Changes to a nanobody modelled against a Nitratiruptor PIN domain-containing protein

Target, a PIN domain-containing protein from unclassified Nitratiruptor: MQNQKFSNTVYFDTNIVMDILDNKRTGHKEVFKLLELLFSKNIKILISEDMLSTIYYLVKDKEKVLKFFEVILNDWIVVPFEKEIIKKAIKISLEKSVDFEDVLQCLCAKKYNCIALITCDKKFIDCGVRIADYDEAIHLLTKY

Starting nanobody (both chains numbered sequentially): EVQLVESGGGLVQAGGSLRLSCVASGITLSRYVLAWYRQPPGNERDWVATIFREFTDYADSVKGRFTVSRDNAKNTLYLQMNSLEPEDTATYYCWDGKYDIWGQGTLVTVSS

The two are predicted to dock like this:
């Protein structure tokens, strides 16, 4: 089994998806502006499969979350981590004392050749994928 | 010129209903993300509801009483407001996510 290739994608970290679902988060309006830009440019959103369970755990309104999942599964790309990615993430996390979930996300975004990994975490790791917050993503993708 | 035009506001007694409409002038309303916000007198603009494709979401204070919908054939975003309370008094704005634009708003006054 080889890597699947998808046209023009960005990876959303968990907190970016939470900005959609939680109106009290400061990024709530900004995430919708980014979503509109991505849609207008036909750039797909890619997330890892594990994120669905994390979001379901975090959001109190479970019915809302499941309805949201139904909508995004029509056009978002949802992929698993494979054993190779998991093994590499374990090694990096042990050697560098970095957040395991961040490494998994970054390696996933790298594997699928995402244009950027979108996050507002200023301390997000560098694994060889472009990291962008809302302003940087909008600037980058408007040119695209 | 691209503008959003809200209508349907007015004075209504508590417990009453209103239906707000929003039409874009010079463009088609976004088919992806649209939202309603409101600004109570002397306060900041607060989020009310979003429609994102088929997904709708509401502020806790209006959930169960307000319904956002869109009619693509009529190029119109709606906000159906039922069981209105004096705390719903505000200027209501629609927001088009594609253009990041607002209208001038429509005033809703709910009397006790």
């Amino acid at each position: 089994m080889q890597n699947q290739k998808f046209s023009n994608t960005v990876y959303f970290d968990t907190n970016i998806v939470m900005d959609i679902l939680d109106n009290k988060r400061t990024g709530h309006k900004e995430v919708f502006k980014l979503l509109e830009l991505l849609f207008s440019k036909n750039i797909k959103i890619l997330i890892s499969e594990d994120m669905l369970s994390t979001i379901y755990y975090l959001v109190k309104d479970k019915e809302k979350v499941l309805k949201f999942f139904e909508v995004i599964l029509n056009d978002w790309i949802v992929v698993p981590f494979e054993k190779e990615i998991i093994k590499k993430a374990i090694k990096i996390s042990l050697e560098k004392s970095v957040d395991f979930e961040d490494v998994l996300q970054c390696l996933c975004a790298k594997k699928y050749n995402c244009i950027a990994l979108i996050t507002c975490d200023k301390k997000f790791i560098d694994c060889g994928v472009r990291i962008a917050d809302y302003d940087e993503a909008i600037h980058l993708l408007t040119k695209y | 010129e691209v503008q959003l035009v809200e209508s349907g506001g007015g004075l209504v007694q508590a417990g009453g209903s209103l239906r707000l409409s929003c039409v874009a002038s010079g463009i088609t309303l976004s088919r992806y993300v649209l939202a309603w916000y409101r600004q109570p007198p002397g306060n900041e603009r607060d989020w009310v509801a979003t429609i994102f494709r088929e997904f709708t979401d509401y502020a806790d204070s209006v959930k169960g009483r307000f319904t956002v919908s869109r009619d693509n054939a009529k190029n119109t975003l709606y906000l159906q407001m039922n069981s209105l309370e004096p705390e719903d008094t505000a200027t209501y704005y629609c927001w088009d996510g594609k253009y990041d634009i607002w209208g001038q708003g429509t005033l809703v006054t709910v009397s006790s």

All structures and shifts in binding below were computed, not observed experimentally.

(1) Glutamine in place of Leu34, alanine in place of Gly97 and arginine in place of Lys98 were together predicted to improve binding. In CDR3, Ala97 and Arg98 packed against target Glu36, which their predecessors had only grazed, while position 34 in CDR1 still made no lasting contact. Closer packing plausibly helped, although no change was isolated. This candidate became the baseline.

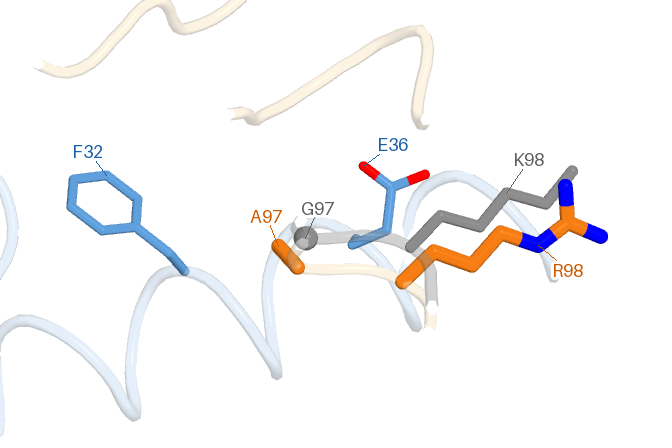
Alanine for Gly97 and arginine for Lys98 beside target Phe32 and Glu36, with old side chains gray, new ones orange and target residues blue. In every panel, a dashed line is a polar contact in that particular model; the text counts only contacts that most of the models share.

(2) Aspartate in place of Ser30, threonine in place of Arg98 and glycine in place of Asp100 were predicted to diminish binding. Position 30 in CDR1 shifted from target Glu36 to Phe39, and Thr98 hydrogen-bonded to Glu36. Glycine, however, gave up the salt bridges from CDR3 to target Lys29 and Lys33, a possible cause of the decline. The baseline was kept.

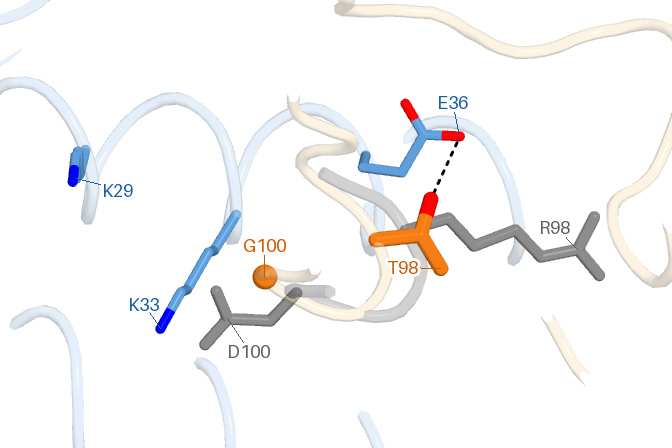
Threonine for Arg98 and glycine for Asp100, with target Lys29, Lys33 and Glu36.

(3) With asparagine in place of Val33 and methionine in place of Glu54, the candidate was predicted to bind far more weakly and was dropped. Val33 in CDR1 had packed against target Phe32 and Leu35 and hydrogen-bonded through its backbone to Glu36; Glu54 in CDR2 had touched target Val71. No reliable complex emerged, leaving the cause unresolved.

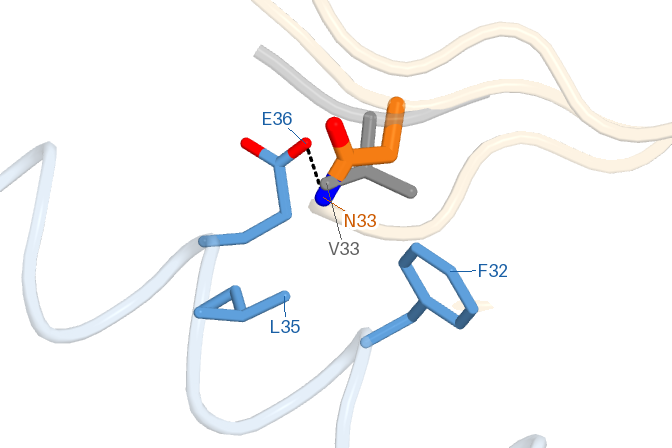
Asparagine for Val33, with target Phe32, Leu35 and Glu36.

(4) Threonine in place of Trp95 and tyrosine in place of Asp100 were predicted to impair binding severely and were discarded. The candidate could not be placed with confidence. Trp95 in CDR3 had covered target Lys29, Phe32 and Lys33, and Asp100 had paired with both lysines, so the changes probably removed both packing surface and complementary charge.

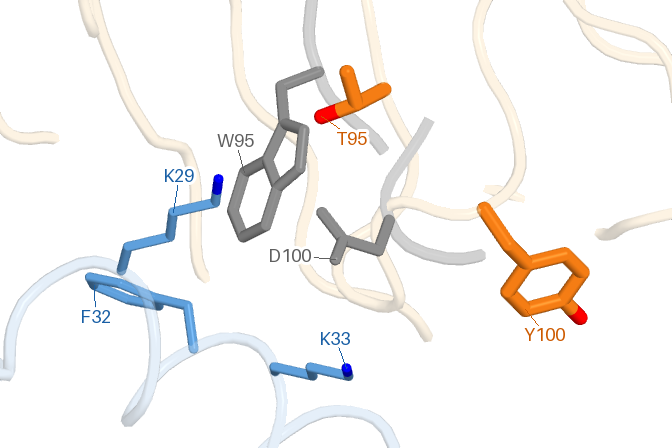
Threonine for Trp95 and tyrosine for Asp100, with target Lys29, Phe32 and Lys33.

(5) Proline in place of Glu54, tyrosine in place of Phe55 and phenylalanine in place of Arg98 were predicted to diminish binding sharply, leaving the baseline unchanged. Pro54 still touched target Val71, and Phe98 met both Glu36 and Ser40. In CDR2, however, Tyr55 lacked the phenylalanine's contacts with target Leu21 and Lys67, and binder Arg53 lost its salt bridge to target Asp75. Proline may have distorted this loop, but the effects could not be separated.

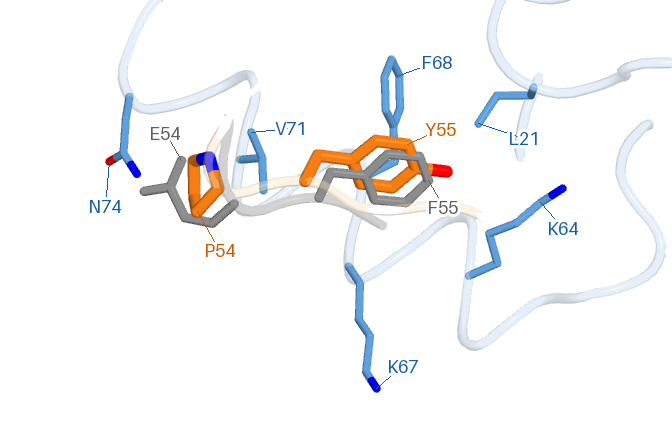
Proline for Glu54 and tyrosine for Phe55, with target Leu21, Lys64, Lys67, Phe68 and Val71.

(6) Serine in place of Phe55, combined with threonine in place of Arg98, was predicted to impair binding greatly and was not retained. No dependable pose was obtained. Phe55 had lain against target Leu21, Lys64, Lys67, Phe68 and Val71, a largely nonpolar surface that serine seemed too small and polar to cover. Arg98 had packed against target Glu36.

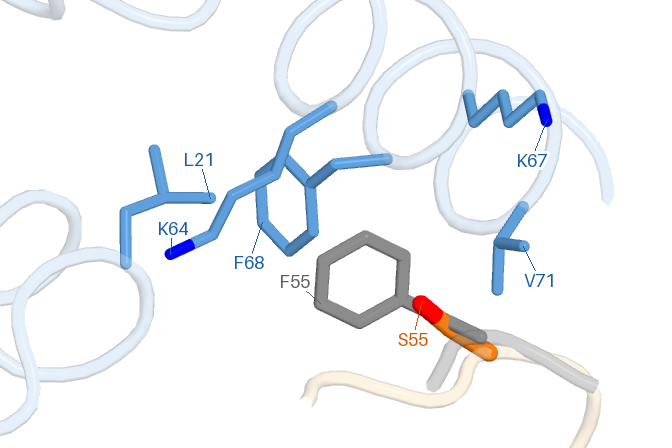
Serine for Phe55, with target Leu21, Lys64, Lys67, Phe68 and Val71.

(7) The next candidate carried glycine in place of Tyr32, asparagine in place of Phe55 and lysine in place of Arg98. These were predicted to diminish binding markedly and were set aside. Tyr32 in CDR1 had packed on target Leu35, Glu36 and Phe39, whereas glycine only brushed Glu36. Lys98 still met Glu36, but Asn55 retained only target Val71, and binder Phe52 lost target Leu35, Phe68 and Ile72. Reduced hydrophobic burial was the likeliest explanation.

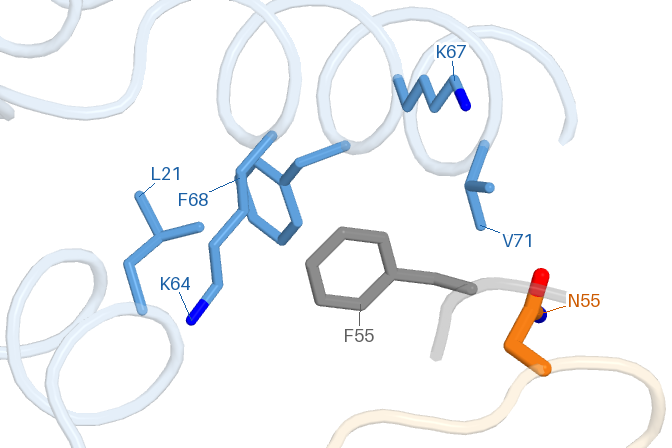
Asparagine for Phe55, with target Leu21, Lys64, Lys67, Phe68 and Val71.

(8) Threonine in place of Val33, alone, was predicted to boost binding. It kept the packing on target Phe32 and the backbone hydrogen bond to Glu36 but no longer touched Leu35, while binder Phe52 exchanged target Ile72 for Phe32. Threonine preserved valine's branched shape and added a hydroxyl, which may have suited a site between an aromatic ring and a carboxylate. The candidate became the baseline.

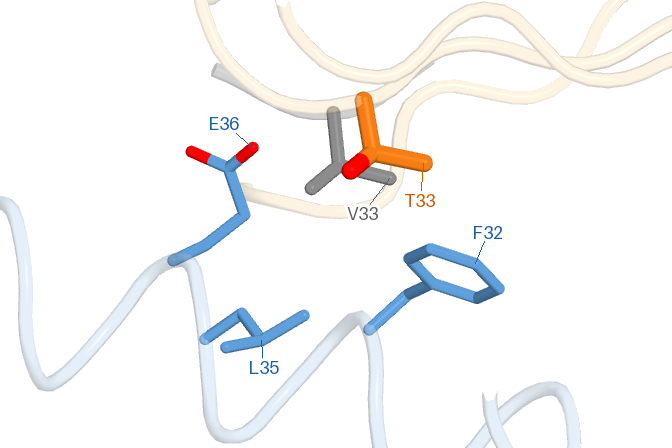
Threonine for Val33, with target Phe32, Leu35 and Glu36.

(9) Proline in place of Arg31, lysine in place of Arg53 and tyrosine in place of Phe55 left predicted binding essentially unchanged, and the baseline stood. Position 31 in CDR1 lost contact with target Phe39, while Lys53 preserved the packing on Val71 and the salt bridge to Asp75. Tyr55 again met target Lys64, Phe68 and Val71 but missed Leu21 and Lys67, suggesting that tyrosine alone did not explain the decline in candidate 5.

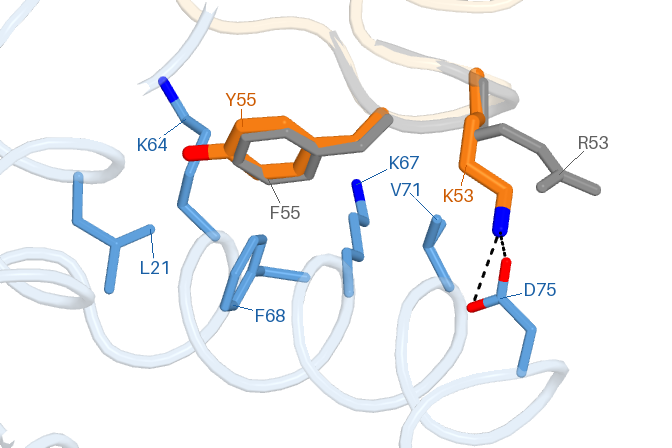
Lysine for Arg53 and tyrosine for Phe55, with target Leu21, Lys64, Phe68, Val71 and Asp75.

(10) Isoleucine in place of Thr33 was predicted to impair binding and was not adopted. It kept the backbone hydrogen bond and added packing on target Leu35 and Glu36, but binder Phe52 lost contact with target Phe32. The larger side chain may have crowded out that aromatic pairing.

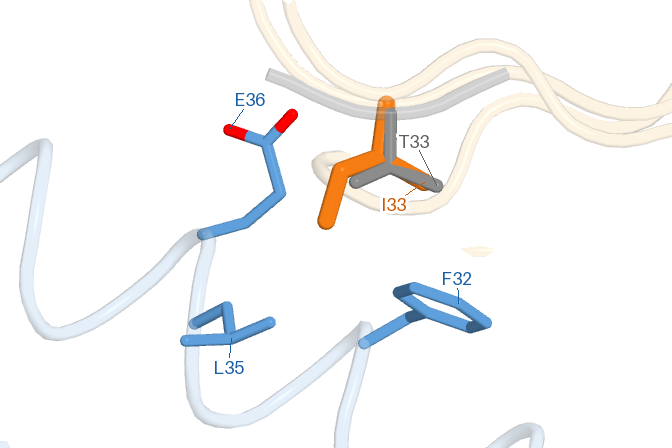
Isoleucine for Thr33, with target Phe32, Leu35 and Glu36.

(11) Proline in place of Ser30 and isoleucine in place of Thr56 were predicted to improve binding, giving a new baseline. Pro30 only skimmed target Glu36; neither Ser30 nor either residue at position 56 in CDR2 made steady contact. Binder Tyr32 gained a backbone hydrogen bond to Glu36, while Asp100 lost its salt bridge to target Lys29. Proline may have steadied CDR1, although a contribution from isoleucine could not be excluded.

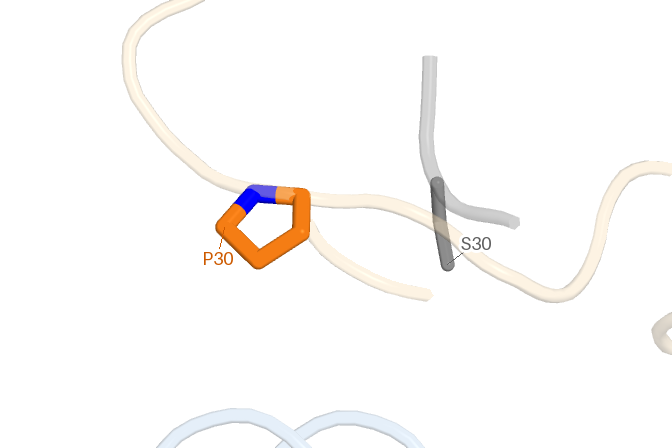
Proline for Ser30, with the earlier binder superimposed on the new pose and no target residue near enough to draw.

(12) Isoleucine in place of Phe55 was predicted to diminish binding, so phenylalanine stayed. Isoleucine retained target Phe68 and Val71 but lost Leu21 and Lys64, and binder Phe52 parted from Phe68. New contacts from binder Glu54 to target Val71 and from Arg98 to target Ser40 evidently did not compensate. The site appeared to need a ring's reach as well as hydrophobicity.

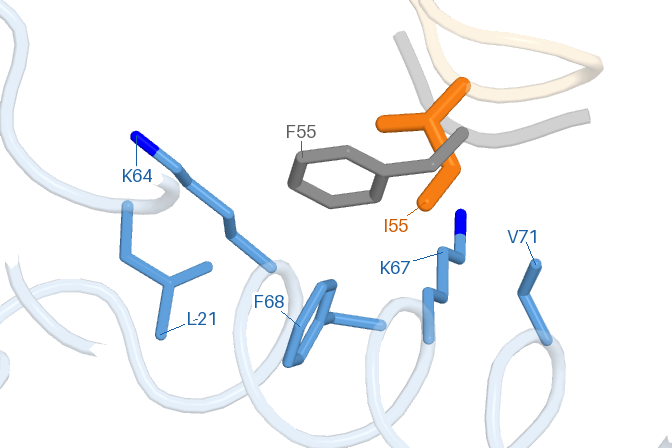
Isoleucine for Phe55, with target Leu21, Lys64, Lys67, Phe68 and Val71.

(13) Glutamate in place of Asp57 in CDR2 was predicted to impair binding and was rejected. Both residues packed against target Lys64 and formed a salt bridge with it, so the contacts did not explain the difference.

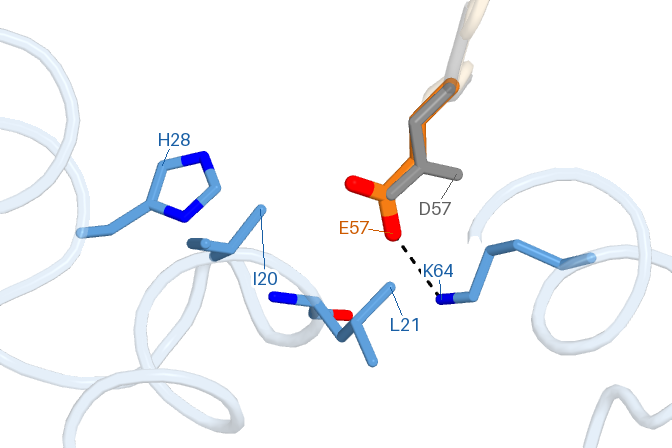
Glutamate for Asp57, with target Ile20, Leu21, His28 and Lys64.

(14) Arginine in place of Phe52 and serine in place of Asp100 were predicted to diminish binding drastically and were not kept. The model found no convincing arrangement. Phe52 in CDR2 had nestled among target Phe32, Leu35, Phe39 and Phe68, where burying a charge would probably be costly, and serine could not replace the salt bridge to target Lys33.

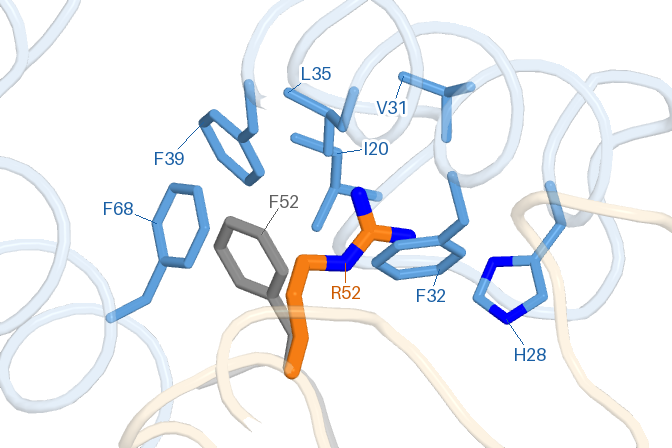
Arginine for Phe52, superimposed on the earlier design's pose, with target Phe32, Leu35, Phe39 and Phe68.

(15) Phenylalanine in place of Tyr32 and glutamine in place of Thr33 were predicted to impair binding heavily, and the baseline remained. The candidate's position on the target was uncertain. Both original residues had hydrogen-bonded to target Glu36 through the backbone, and Thr33 also through its side chain. Glutamine may have been too long for this site, though neither change was tested alone.

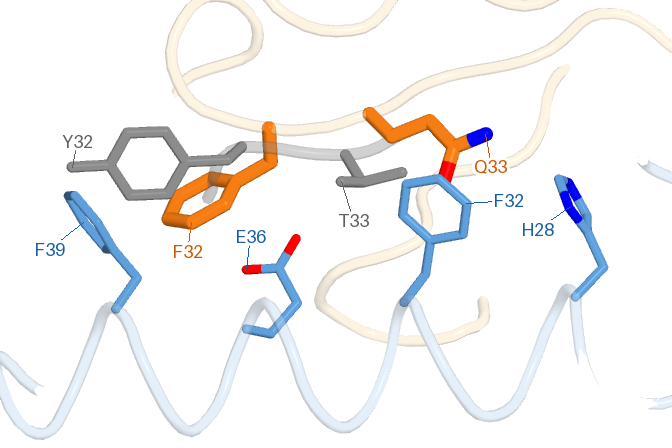
Phenylalanine for Tyr32 and glutamine for Thr33, with target Phe32, Glu36 and Phe39.

(16) Serine in place of Pro30 and glycine in place of Ala97, both reversions, were predicted to diminish binding substantially and were not carried forward. Ser30 made no steady contact, and Gly97 lost alanine's packing on target Phe32. Binder Tyr32 lost its backbone bond to target Glu36 and Phe52 lost target Phe68, although Asp100 regained its bridge to target Lys29. Greater flexibility in both loops may have loosened the fit.

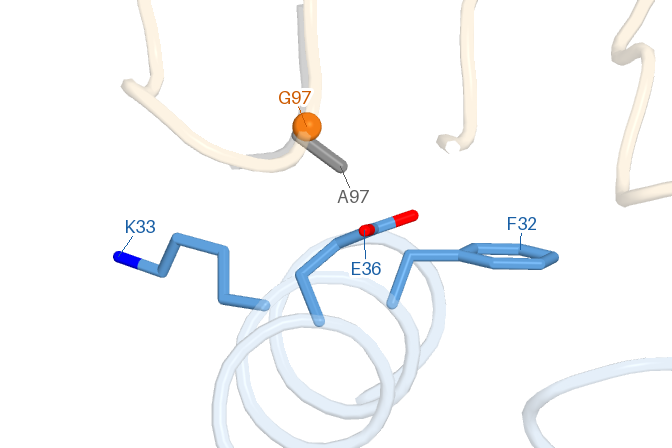
Glycine for Ala97, with target Phe32, Lys33 and Glu36.

(17) Lysine in place of Tyr32 was predicted to have little effect on binding and did not displace the baseline. It no longer packed against target Glu36 but kept the backbone hydrogen bond to it and the packing on Phe39, while framework Tyr37 gained contact with target Lys29. An aromatic ring therefore seemed dispensable here.

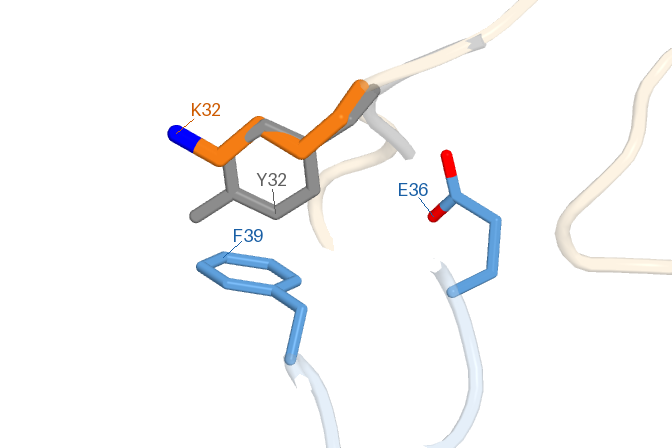
Lysine for Tyr32, with target Glu36 and Phe39.

Candidate 11 was the best overall, with a confidently modelled interface and far stronger predicted binding than the starting nanobody. It carried Pro30, Thr33, Gln34, Ile56, Ala97 and Arg98.

Final sequence: EVQLVESGGGLVQAGGSLRLSCVASGITLPRYTQAWYRQPPGNERDWVATIFREFIDYADSVKGRFTVSRDNAKNTLYLQMNSLEPEDTATYYCWDARYDIWGQGTLVTVSS

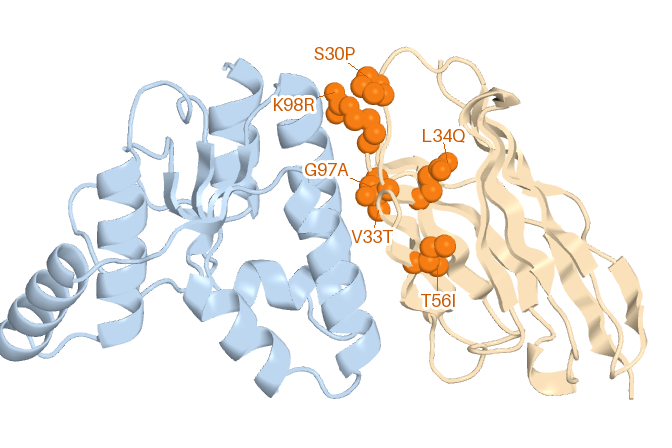
The final complex, with the target pale blue, the binder pale orange and side chains differing from the start as orange spheres.

Overall, the predictions favored aromatic coverage of the target's nonpolar helical surface: binder Phe52 against target Phe32, Leu35, Phe39 and Phe68; Phe55 against Leu21, Lys64, Phe68 and Val71; and Trp95 across Lys29, Phe32 and Lys33. They also favored backbone hydrogen bonds from binder positions 32 and 33 to target Glu36, with compact threonine at 33 and a long side chain at 32 reaching Phe39. Pro30 and Ala97 were preferred as a pair over serine and glycine.

Around this core, the favored designs matched charges, with a basic residue at binder position 53 facing target Asp75, Asp57 facing target Lys64, Asp100 facing target Lys33, and framework Lys63 facing target Asp61. The predictions argued against enlarging positions 33 or 57 and against trading the ring at 55 for isoleucine. With less certainty, because these changes came only in combinations, they also disfavored polar or charged replacements for the three core aromatics and removal of the charge at position 100.